The target is a bacterial polymerase beta nucleotidyltransferase domain-containing protein.

Target sequence: MRIMSQDIRAYLSESMQSDLNKVLSVLEKYDAEKVIVYGSVARGDYKDESDLDICVEGLDNEYFFMALAECMMASEHSVSMTDMSNASGYFRERILRKGKTVYERNRFEKRSGIRAGESEQSV

Starting antibody Fv, numbered sequentially along each chain: VH: EVQLVQSGAEVKKPGSSVKVSCKASGGSFGSHEMSWVRQAPGQGLEWMGGIFPIVSLTNYAQKFQGRVTITADESTSTAYMELSSLRSEDTAVYYCARRRNKYRYLDSWGQGTLVTVSS VL: NFMLTQPHSVSESPGKTVTISCTRSSGSGKLYFVYWYQQRPGSAPTTVIYRNNKRASGVPDRFSGSIDSSSNSASLTISGLKTEDEADYYCQSLDTDTGALVFGGGTKLTVL

Predicted starting complex, target first:
């Protein structure tokens, strides 16, 4: 199940919405579990030069840089991506408190490439 | 500002291949997309493809898919474009150009490499 | 991919103003960001405008850019024309479906 925050849709420009959709398509292809937008885009005060700041959960480490490069190649805006497992301290707290979840995989669906019975369901 | 220096002009026969190099200096290499753009005599600019060197991720224009190979060597900060099965209509000046991460535009261009394909 | 259409040539006298158009083909999607490159004879292209209307470093303020969403087009305007502005001008945009850079066909500017 794909979730898009209604708050973020209220203020995205058409070009930023297009880029976010592309990013979500790429991250879903790489079987990410959850995608959070943070920073100025999540606040709604972004400028043309602002990064699209993305935090991901459940993305296999071996695909992280490939996924990022693919997002950047297809995007009009600059994309910055962080794995939640690498976020700590105040930075992690700010993402969890102020970030907007824009995608979360249905916990009743098995991820592509995961053997049946070996994964825990995520929320 | 990054400087891009390309290999010298080449004369090739139809059916052969050419490999053009583009060496970057004065900036980071691996984390920036390098594009290849060609220009036939008296014609416009035509994008061929690009690479993110850090992961060797390539993207090729459909017209050149199957004939173009773009590679990079991070240890020498050098990108390469190889075009195979050359035809006379591949005669062109070939440019490398770096895509700036901020604002996503081609901010530095190599001097160009003339490739002439003649029998 | 989509097409970007430019006039083949434009000319104008020194001191006057010229506008070069760049139109994205009908039914192929929306034009979001346009980039403009100048190429003098025998030289590599250089960037003059990025993100529709921002001037690259060192570009005189007589160069300006705009975008018109209703006509799905962009414009490069050069005021106070100088003989050194005589060059080819290319627009460029991104095809977000493929990640391809799409160039317009180019416009030869002659300053008479």
């Amino acid at each position: 199940m794909r979730i898009m925050s209604q708050d973020i849709r209220a203020y995205l420009s058409e070009s930023m919405q297009s880029d976010l959709n592309k990013v979500l398509s790429v991250l879903e292809k790489y079987d990410a579990e959850k995608v959070i937008v943070y920073g100025s885009v999540a606040r709604g005060d972004y400028k043309d030069e602002s990064d699209l700041d993305i935090c991901v959960e459940g993305l296999d480490n071996e695909y992280f840089f490939m996924a990022l490069a693919e997002c950047m190649m297809a995007s009009e805006h600059s994309v910055s991506m962080t794995d939640m497992s690498n976020a700590s301290g105040y930075f992690r707290e700010r993402i969890l408190r102020k970030g907007k979840t824009v995608y979360e995989r249905n916990r009743f669906e098995k991820r592509s490439g995961i053997r049946a019975g070996e994964s825990e369901q995520s929320v | 500002e990054v400087q891009l220096v390309q290999s010298g002009a080449e004369v090739k026969k139809p059916g052969s291949s050419v490999k053009v190099s583009c060496k970057a200096s004065g900036g980071s290499f691996g984390s920036h997309e390098m594009s290849w753009v060609r220009q036939a005599p008296g014609q416009g600019l035509e994008w061929m493809g690009g690479i993110f060197p850090i992961v060797s991720l390539t993207n090729y224009a459909q017209k050149f898919q199957g004939r173009v190979t773009i590679t990079a060597d991070e240890s020498t900060s050098t990108a390469y474009m190889e075009l195979s099965s050359l035809r006379s209509e591949d005669t062109a000046v070939y440019y490398c150009a770096r895509r700036r991460n901020k604002y996503r535009y081609l901010d530095s261009w190599g001097q160009g490499t003339l490739v002439t394909v003649s029998s | 991919n989509f097409m970007l259409t430019q006039p083949h040539s434009v000319s104008e006298s020194p001191g006057k103003t010229v506008t070069i158009s760049c139109t994205r083909s009908s039914g192929s999607g929306k034009l979001y960001f346009v980039y403009w490159y100048q190429q003098r004879p025998g030289s590599a292209p250089t960037t003059v405008i990025y993100r529709n209307n921002k001037r690259a470093s060192g570009v005189p303020d007589r160069f300006s850019g705009s975008i018109d969403s209703s006509s799905n087009s962009a414009s490069l305007t050069i005021s106070g024309l100088k003989t050194e502005d005589e060059a080819d001008y290319y627009c460029q945009s991104l095809d977000t479906d493929t990640g391809a850079l799409v160039f317009g066909g180019g416009t030869k500017l002659t300053v008479l």

All structures and effects on binding here are a prediction model's plausible guesses, not measurements.

What does heavy-chain p.Thr58Trp + light-chain p.Arg51Tyr do, when Thr58 has no steady target contact and Arg51 hydrogen-bonds to the backbone of target Glu76? Predicted affinity is about the same, so the starting design remains the reference, the best so far. Tyr51 lies against target Asp48 and Glu49 and hydrogen-bonds to Ser78, perhaps offsetting the lost bond. Trp58 finds no lasting partner.

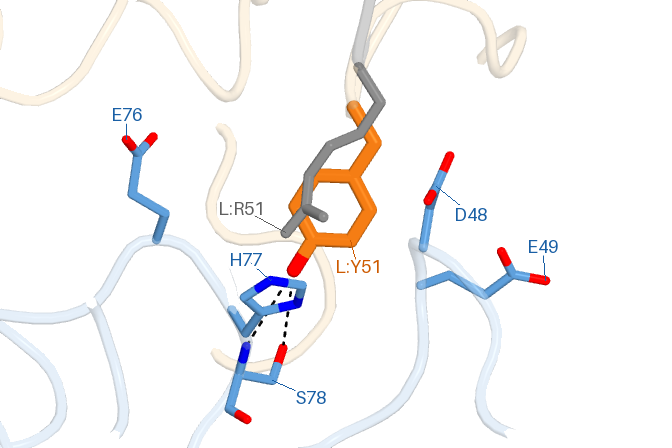
Light-chain p.Arg51Tyr, old side chain gray and new orange, with target Asp48, Glu49, Glu76 and Ser78 in blue. Dashes in these pictures mark polar contacts in a single prediction; the text counts only contacts that most of the models share.

Heavy-chain Arg104 touches target Met72 and His77 and hydrogen-bonds to the Met72 backbone, while light-chain Lys30 forms a salt bridge with target Glu14. How does heavy-chain p.Arg104His + light-chain p.Lys30Asn fare? The calculation strongly disfavors it. No reliable binding arrangement emerges. Both edits shorten a positive side chain and largely remove its charge, so either could be responsible.

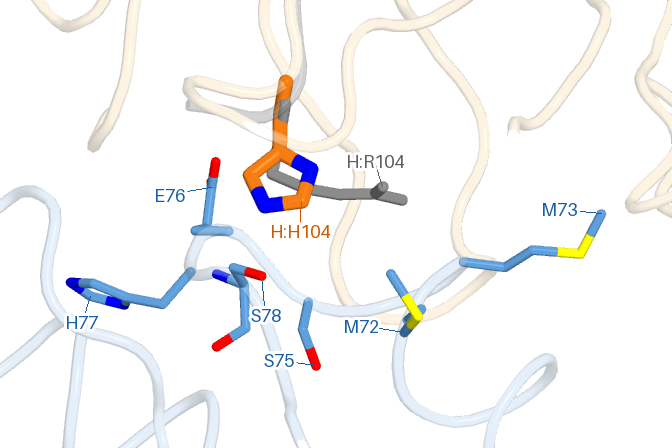
Heavy-chain p.Arg104His, overlaid on the reference pose near target Met72 and His77.

What about heavy-chain p.Arg104Ser + light-chain p.Arg51Lys, replacing the arginines that bond to the target backbone at Met72 and Glu76, respectively? Predicted affinity decreases sharply. The antibody cannot be placed with confidence. Serine may be too short to reach Met72, but this trial cannot separate that from the lysine's effect.

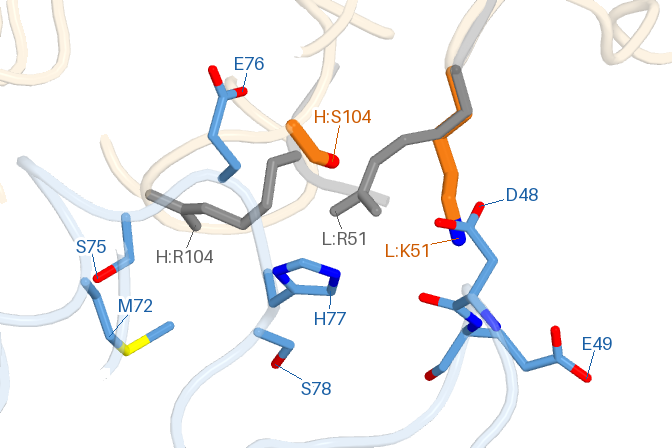
Heavy-chain p.Arg104Ser + light-chain p.Arg51Lys, overlaid on the reference pose near target Asp48, Met72 and Glu76.

Heavy-chain Val55 rests against target Phe65 and Met66, in a helix. What follows from p.Val55Tyr? This edit is predicted to destabilize the complex greatly. The new contacts are uncertain, but a site that suits compact valine plausibly lacks room for an aromatic ring.

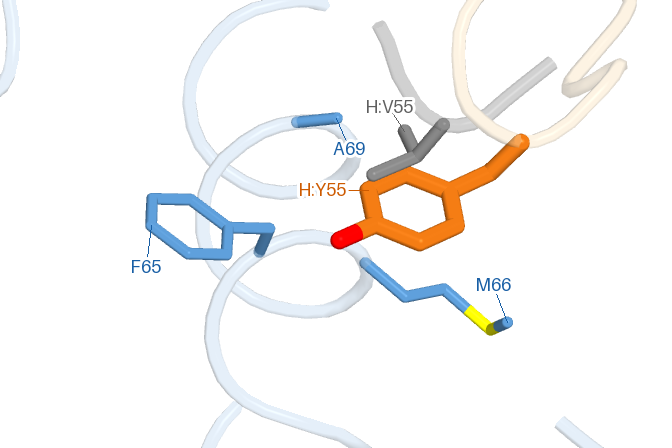
Heavy-chain p.Val55Tyr beside target Phe65, Met66 and Ala69.

How does heavy-chain p.Ile54Phe + p.Arg104Lys compare, given that Ile54 makes no steady contact and Arg104 engages target Met72 and His77? The pair is expected to enhance affinity and becomes the reference. Phe54 reaches target Phe65 and Ala69, while Lys104 keeps the hydrogen bond to the Met72 backbone. The ring probably buries more hydrophobic surface while lysine preserves reach and charge, though neither edit is tested alone.

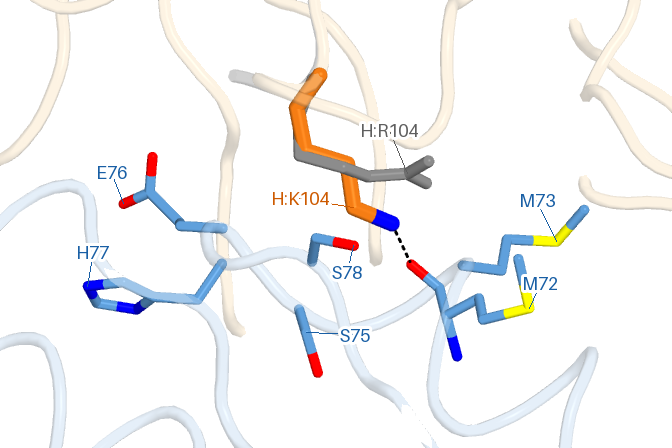
Heavy-chain p.Arg104Lys beside target Met72, Glu76 and His77.

Heavy-chain Leu57 covers target Met66, Ala69, Glu70 and Met73, and light-chain Phe33 meets target Asp48, Glu76 and His77. What comes of heavy-chain p.Leu57Phe + light-chain p.Phe33Arg? Predicted affinity decreases. Phe57 touches the same residues as leucine, and Arg33 forms a salt bridge with Asp48 but leaves His77. Elsewhere, light-chain Arg51 loses its bond to target Glu76, and light-chain Asp97 its salt bridge with target Lys22. These losses may outweigh the gains.

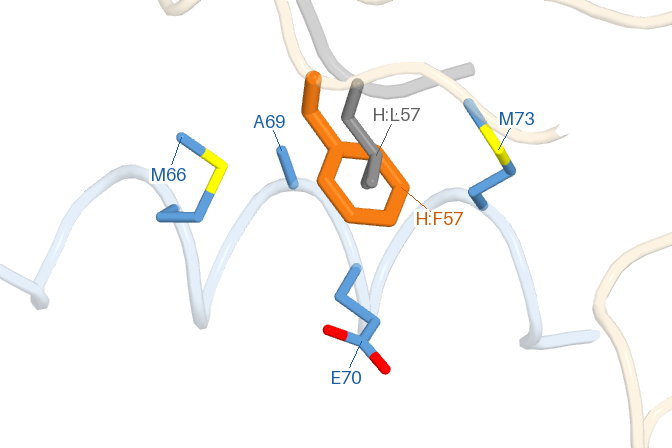
Heavy-chain p.Leu57Phe with target Met66, Ala69, Glu70 and Met73.

Does light-chain p.Leu94Phe matter, where the leucine touches target Glu76? The calculation shows no real preference, and the reference stands. The ring also reaches target Ala74 and Ser75, so a wider footprint need not raise predicted affinity.

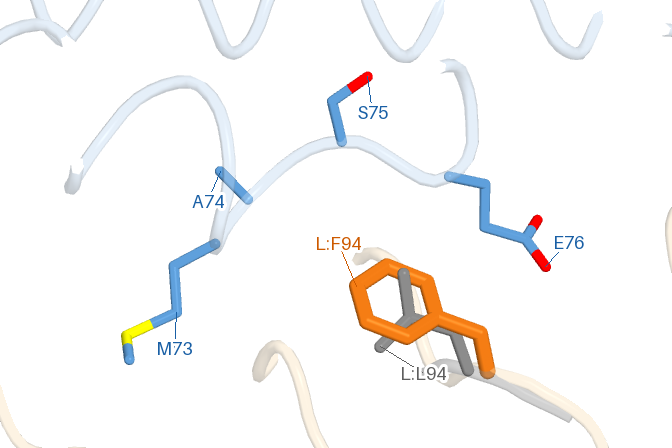
Light-chain p.Leu94Phe beside target Ala74, Ser75 and Glu76.

Heavy-chain Lys104 bonds to the target backbone at Met72, and light-chain Arg51 does so at Asp48 and Glu76. What is the effect of heavy-chain p.Lys104Thr + light-chain p.Arg51Lys? It is expected to reduce affinity greatly. No dependable structure results. A short residue at 104 is again suspect, but so is Lys51, which also accompanies the earlier serine.

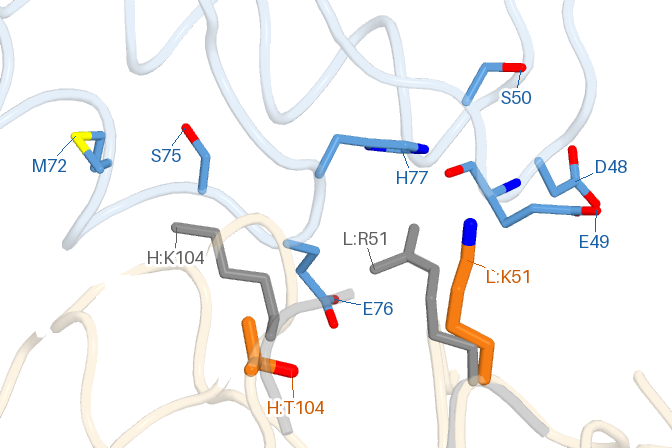
Heavy-chain p.Lys104Thr + light-chain p.Arg51Lys, overlaid on the reference pose near target Asp48, Met72 and Glu76.

Light-chain Gly99 only grazes target Met73. What happens with p.Gly99Thr? Predicted affinity increases, and the edit joins the reference. Threonine settles against target Met73 and Ala74, probably filling space that glycine, with no side chain, leaves empty.

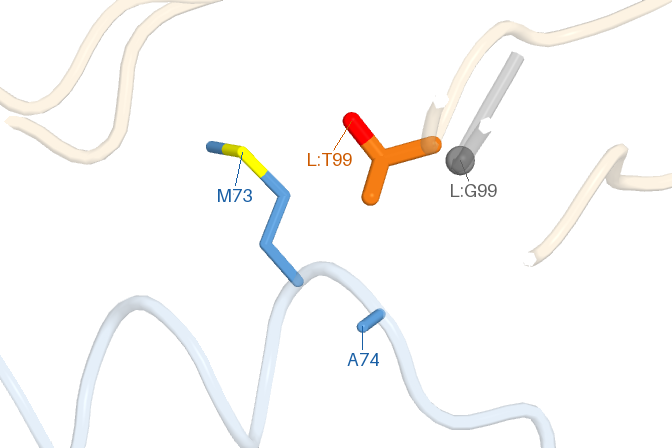
Light-chain p.Gly99Thr beside target Met73 and Ala74.

Where does light-chain p.Leu94Phe + p.Leu101Tyr lead, with Leu94 touching target Glu76 and Leu101 lacking a steady target contact? The pair is strongly disfavored by the calculation. Phe94 meets only Glu76, Tyr101 gains no partner, and light-chain Thr96 loses contact with Glu76. Since Phe94 alone is neutral on the previous reference, the tyrosine may be disturbing their shared loop.

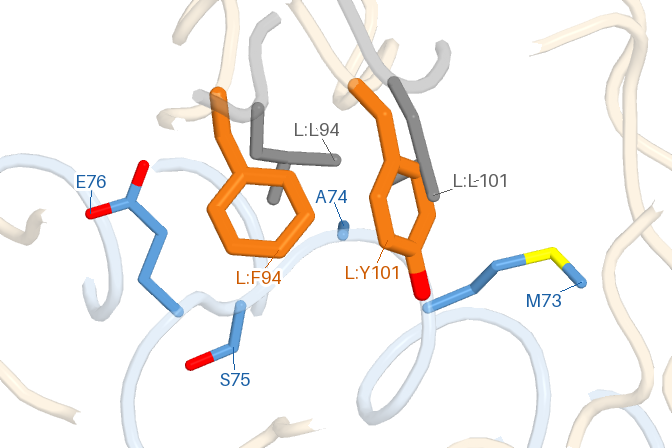
Light-chain p.Leu94Phe + p.Leu101Tyr with target Met73 through Glu76.

Heavy-chain Asn101 hydrogen-bonds to target Ser78. How does the complex respond to p.Asn101Met? The edit is predicted to destabilize it. Methionine lies against target Met72 and Met73 and gives up the Ser78 bond. That polar link seems worth more than the added hydrophobic contact, even though nearby heavy-chain lysines gain bonds.

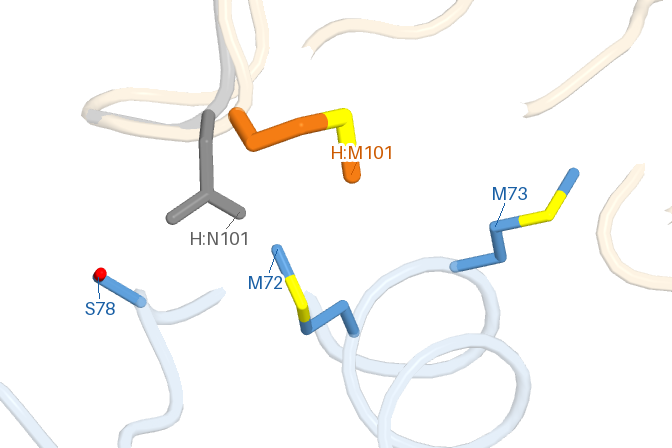
Heavy-chain p.Asn101Met with target Met72, Met73 and Ser78.

What of heavy-chain p.Val55Phe + light-chain p.Lys30Gln, which replaces the valine on target Phe65 and Met66 and the lysine paired with target Glu14? Predicted affinity decreases steeply. The binding geometry is left uncertain. Crowding at 55 would fit the earlier tyrosine result, though removing the charge opposite Glu14 may contribute.

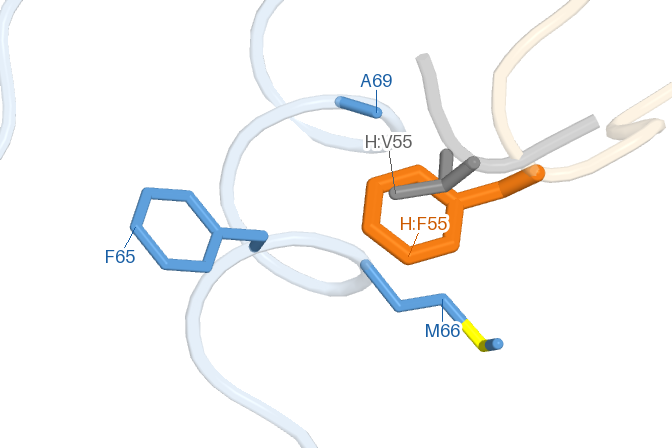
Heavy-chain p.Val55Phe beside target Phe65, Met66 and Ala69.

Light-chain Thr96 touches target Glu76, and its neighbor Asp97 forms a salt bridge with target Lys22. What does light-chain p.Thr96Lys + p.Asp97Glu bring? Expected affinity hardly moves, and neither edit is kept. Lys96 forms salt bridges with target Asp19 and Glu76, but Glu97 only brushes Lys22, and light-chain Thr99 leaves target Met73. Gains and losses apparently cancel.

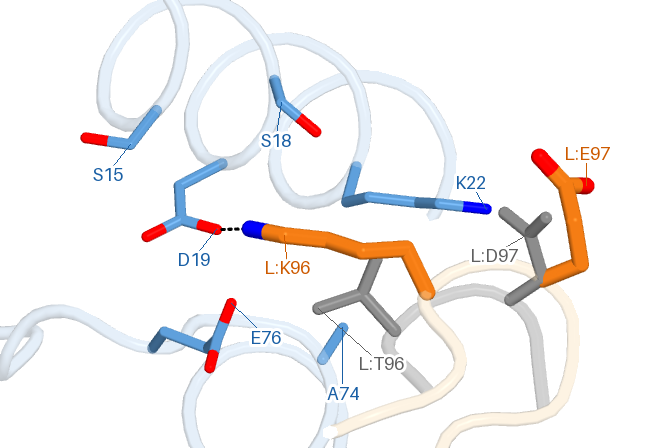
Light-chain p.Thr96Lys + p.Asp97Glu with target Asp19, Lys22 and Glu76.

Light-chain Phe33 now sits against target Ser15, Glu76 and His77. What does adding a hydroxyl through p.Phe33Tyr do? Predicted stability is essentially unchanged, so phenylalanine stays. Tyrosine keeps those contacts and hydrogen-bonds to target Ser15, Asp48 and His77, perhaps just repaying the cost of taking polar groups out of water.

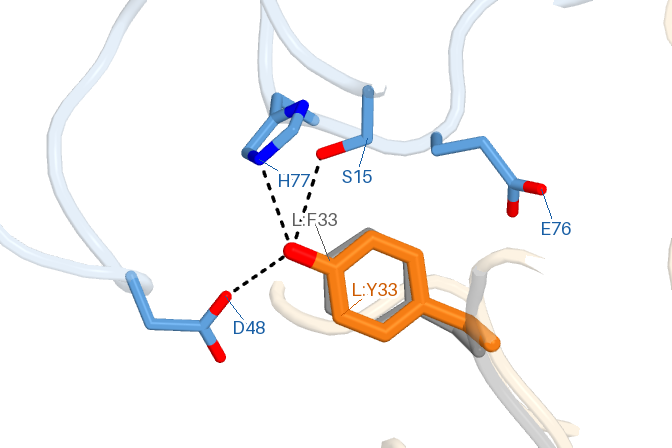
Light-chain p.Phe33Tyr among target Ser15, Asp48, Glu76 and His77.

With heavy-chain Phe52 on target Met72 and Met73, and light-chain Leu94 on target Glu76, how does heavy-chain p.Phe52Met + light-chain p.Leu94Phe turn out? The calculation favors it, and both edits enter the reference. Met52 adds target Ala69, Phe94 adds target Ala74, and heavy-chain Phe54 extends onto target Leu68 and Met72. Flexible methionine may let that nearby ring settle closer. Phe94 alone is neutral on an earlier reference, but Met52 is never tried alone, so the credit belongs to the pair.

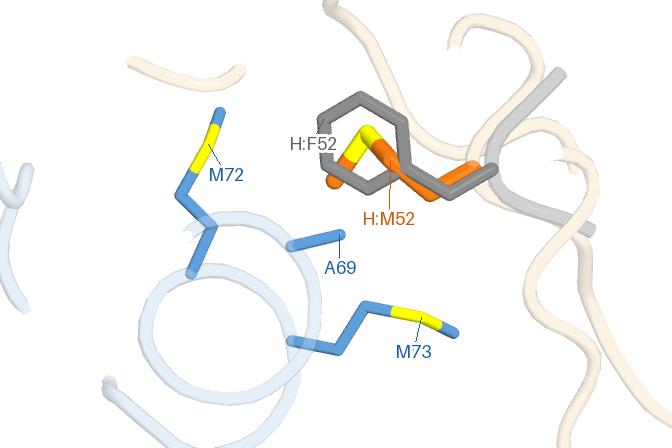
Heavy-chain p.Phe52Met beside target Ala69, Met72 and Met73.

What results from heavy-chain p.Met52Ile + light-chain p.Phe94Leu, when Met52 contacts target Ala69, Met72 and Met73, and Phe94 contacts target Ala74 and Glu76? This combination is expected to reduce affinity. Ile52 keeps the same partners, but Leu94 loses Ala74, and heavy-chain Phe54 withdraws from target Leu68 and Met72. Branched isoleucine may accommodate that ring less well, although the light-chain reversal could also matter.

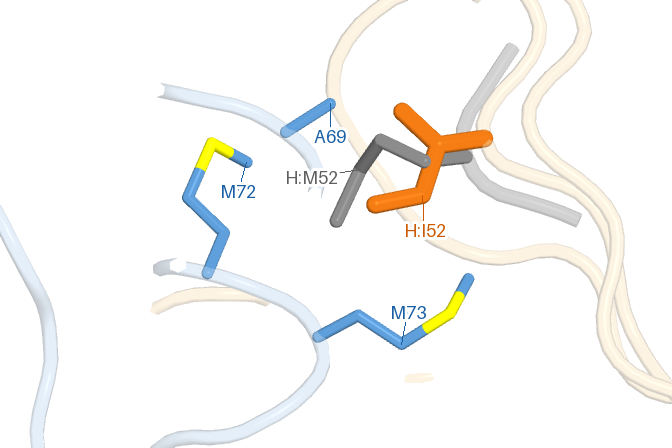
Heavy-chain p.Met52Ile beside target Ala69, Met72 and Met73.

How does heavy-chain p.Ser28Thr + light-chain p.Ala100Ser fare, when neither original residue steadily touches the target? Predicted affinity stays about level, and the reference is retained. The replacements also lack steady contacts, which probably explains why these mild changes count for little.

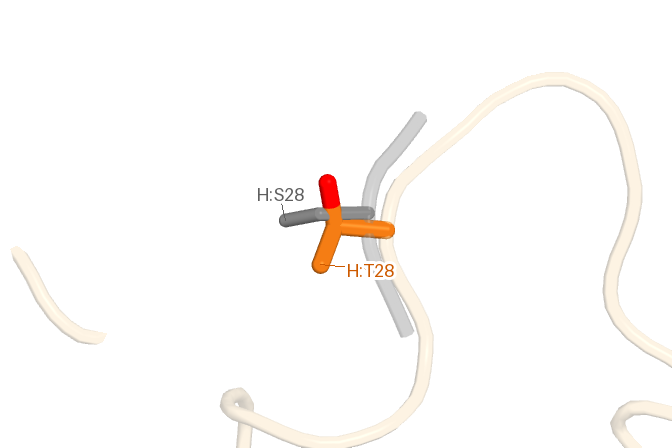
Heavy-chain p.Ser28Thr, with no target residue near enough to draw.

The best design overall carries heavy-chain p.Phe52Met + p.Ile54Phe + p.Arg104Lys and light-chain p.Leu94Phe + p.Gly99Thr. The calculation strongly favors it over the start and models its interface with confidence.

Its sequence is: VH: EVQLVQSGAEVKKPGSSVKVSCKASGGSFGSHEMSWVRQAPGQGLEWMGGIMPFVSLTNYAQKFQGRVTITADESTSTAYMELSSLRSEDTAVYYCARRRNKYKYLDSWGQGTLVTVSS VL: NFMLTQPHSVSESPGKTVTISCTRSSGSGKLYFVYWYQQRPGSAPTTVIYRNNKRASGVPDRFSGSIDSSSNSASLTISGLKTEDEADYYCQSFDTDTTALVFGGGTKLTVL

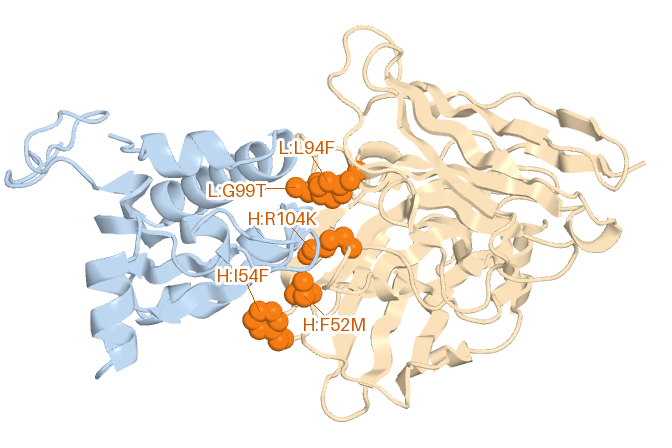
The whole final complex, target pale blue and antibody pale orange, with side chains that differ from the start as orange spheres.

For this target, the predictions favor a closely fitted hydrophobic surface over the helical stretch from Phe65 to Ala74. The heavy chain supplies flexible Met52, aromatic Phe54, compact Val55 and aliphatic Leu57. Light-chain Thr99 and Phe94 cover target Ala74, with Phe94 favored only alongside heavy-chain Met52.

Around that patch, the favored designs keep polar links: a long, positive side chain at heavy-chain 104 for the backbone of target Met72, heavy-chain Asn101 by target Ser78, and light-chain Lys30 opposite target Glu14. The support for 104 and 30 comes only from paired edits. Light-chain 51 accepts arginine or tyrosine, and light-chain 33 phenylalanine or tyrosine.

The predictions argue against aromatic rings at heavy-chain 55 and methionine at heavy-chain 101. Less certainly, they disfavor shorter residues at heavy-chain 104, lysine at light-chain 51 and tyrosine at light-chain 101. Extra hydrogen bonds and salt bridges around the patch bring little predicted benefit, whereas every favored trial adds contact with the hydrophobic helix.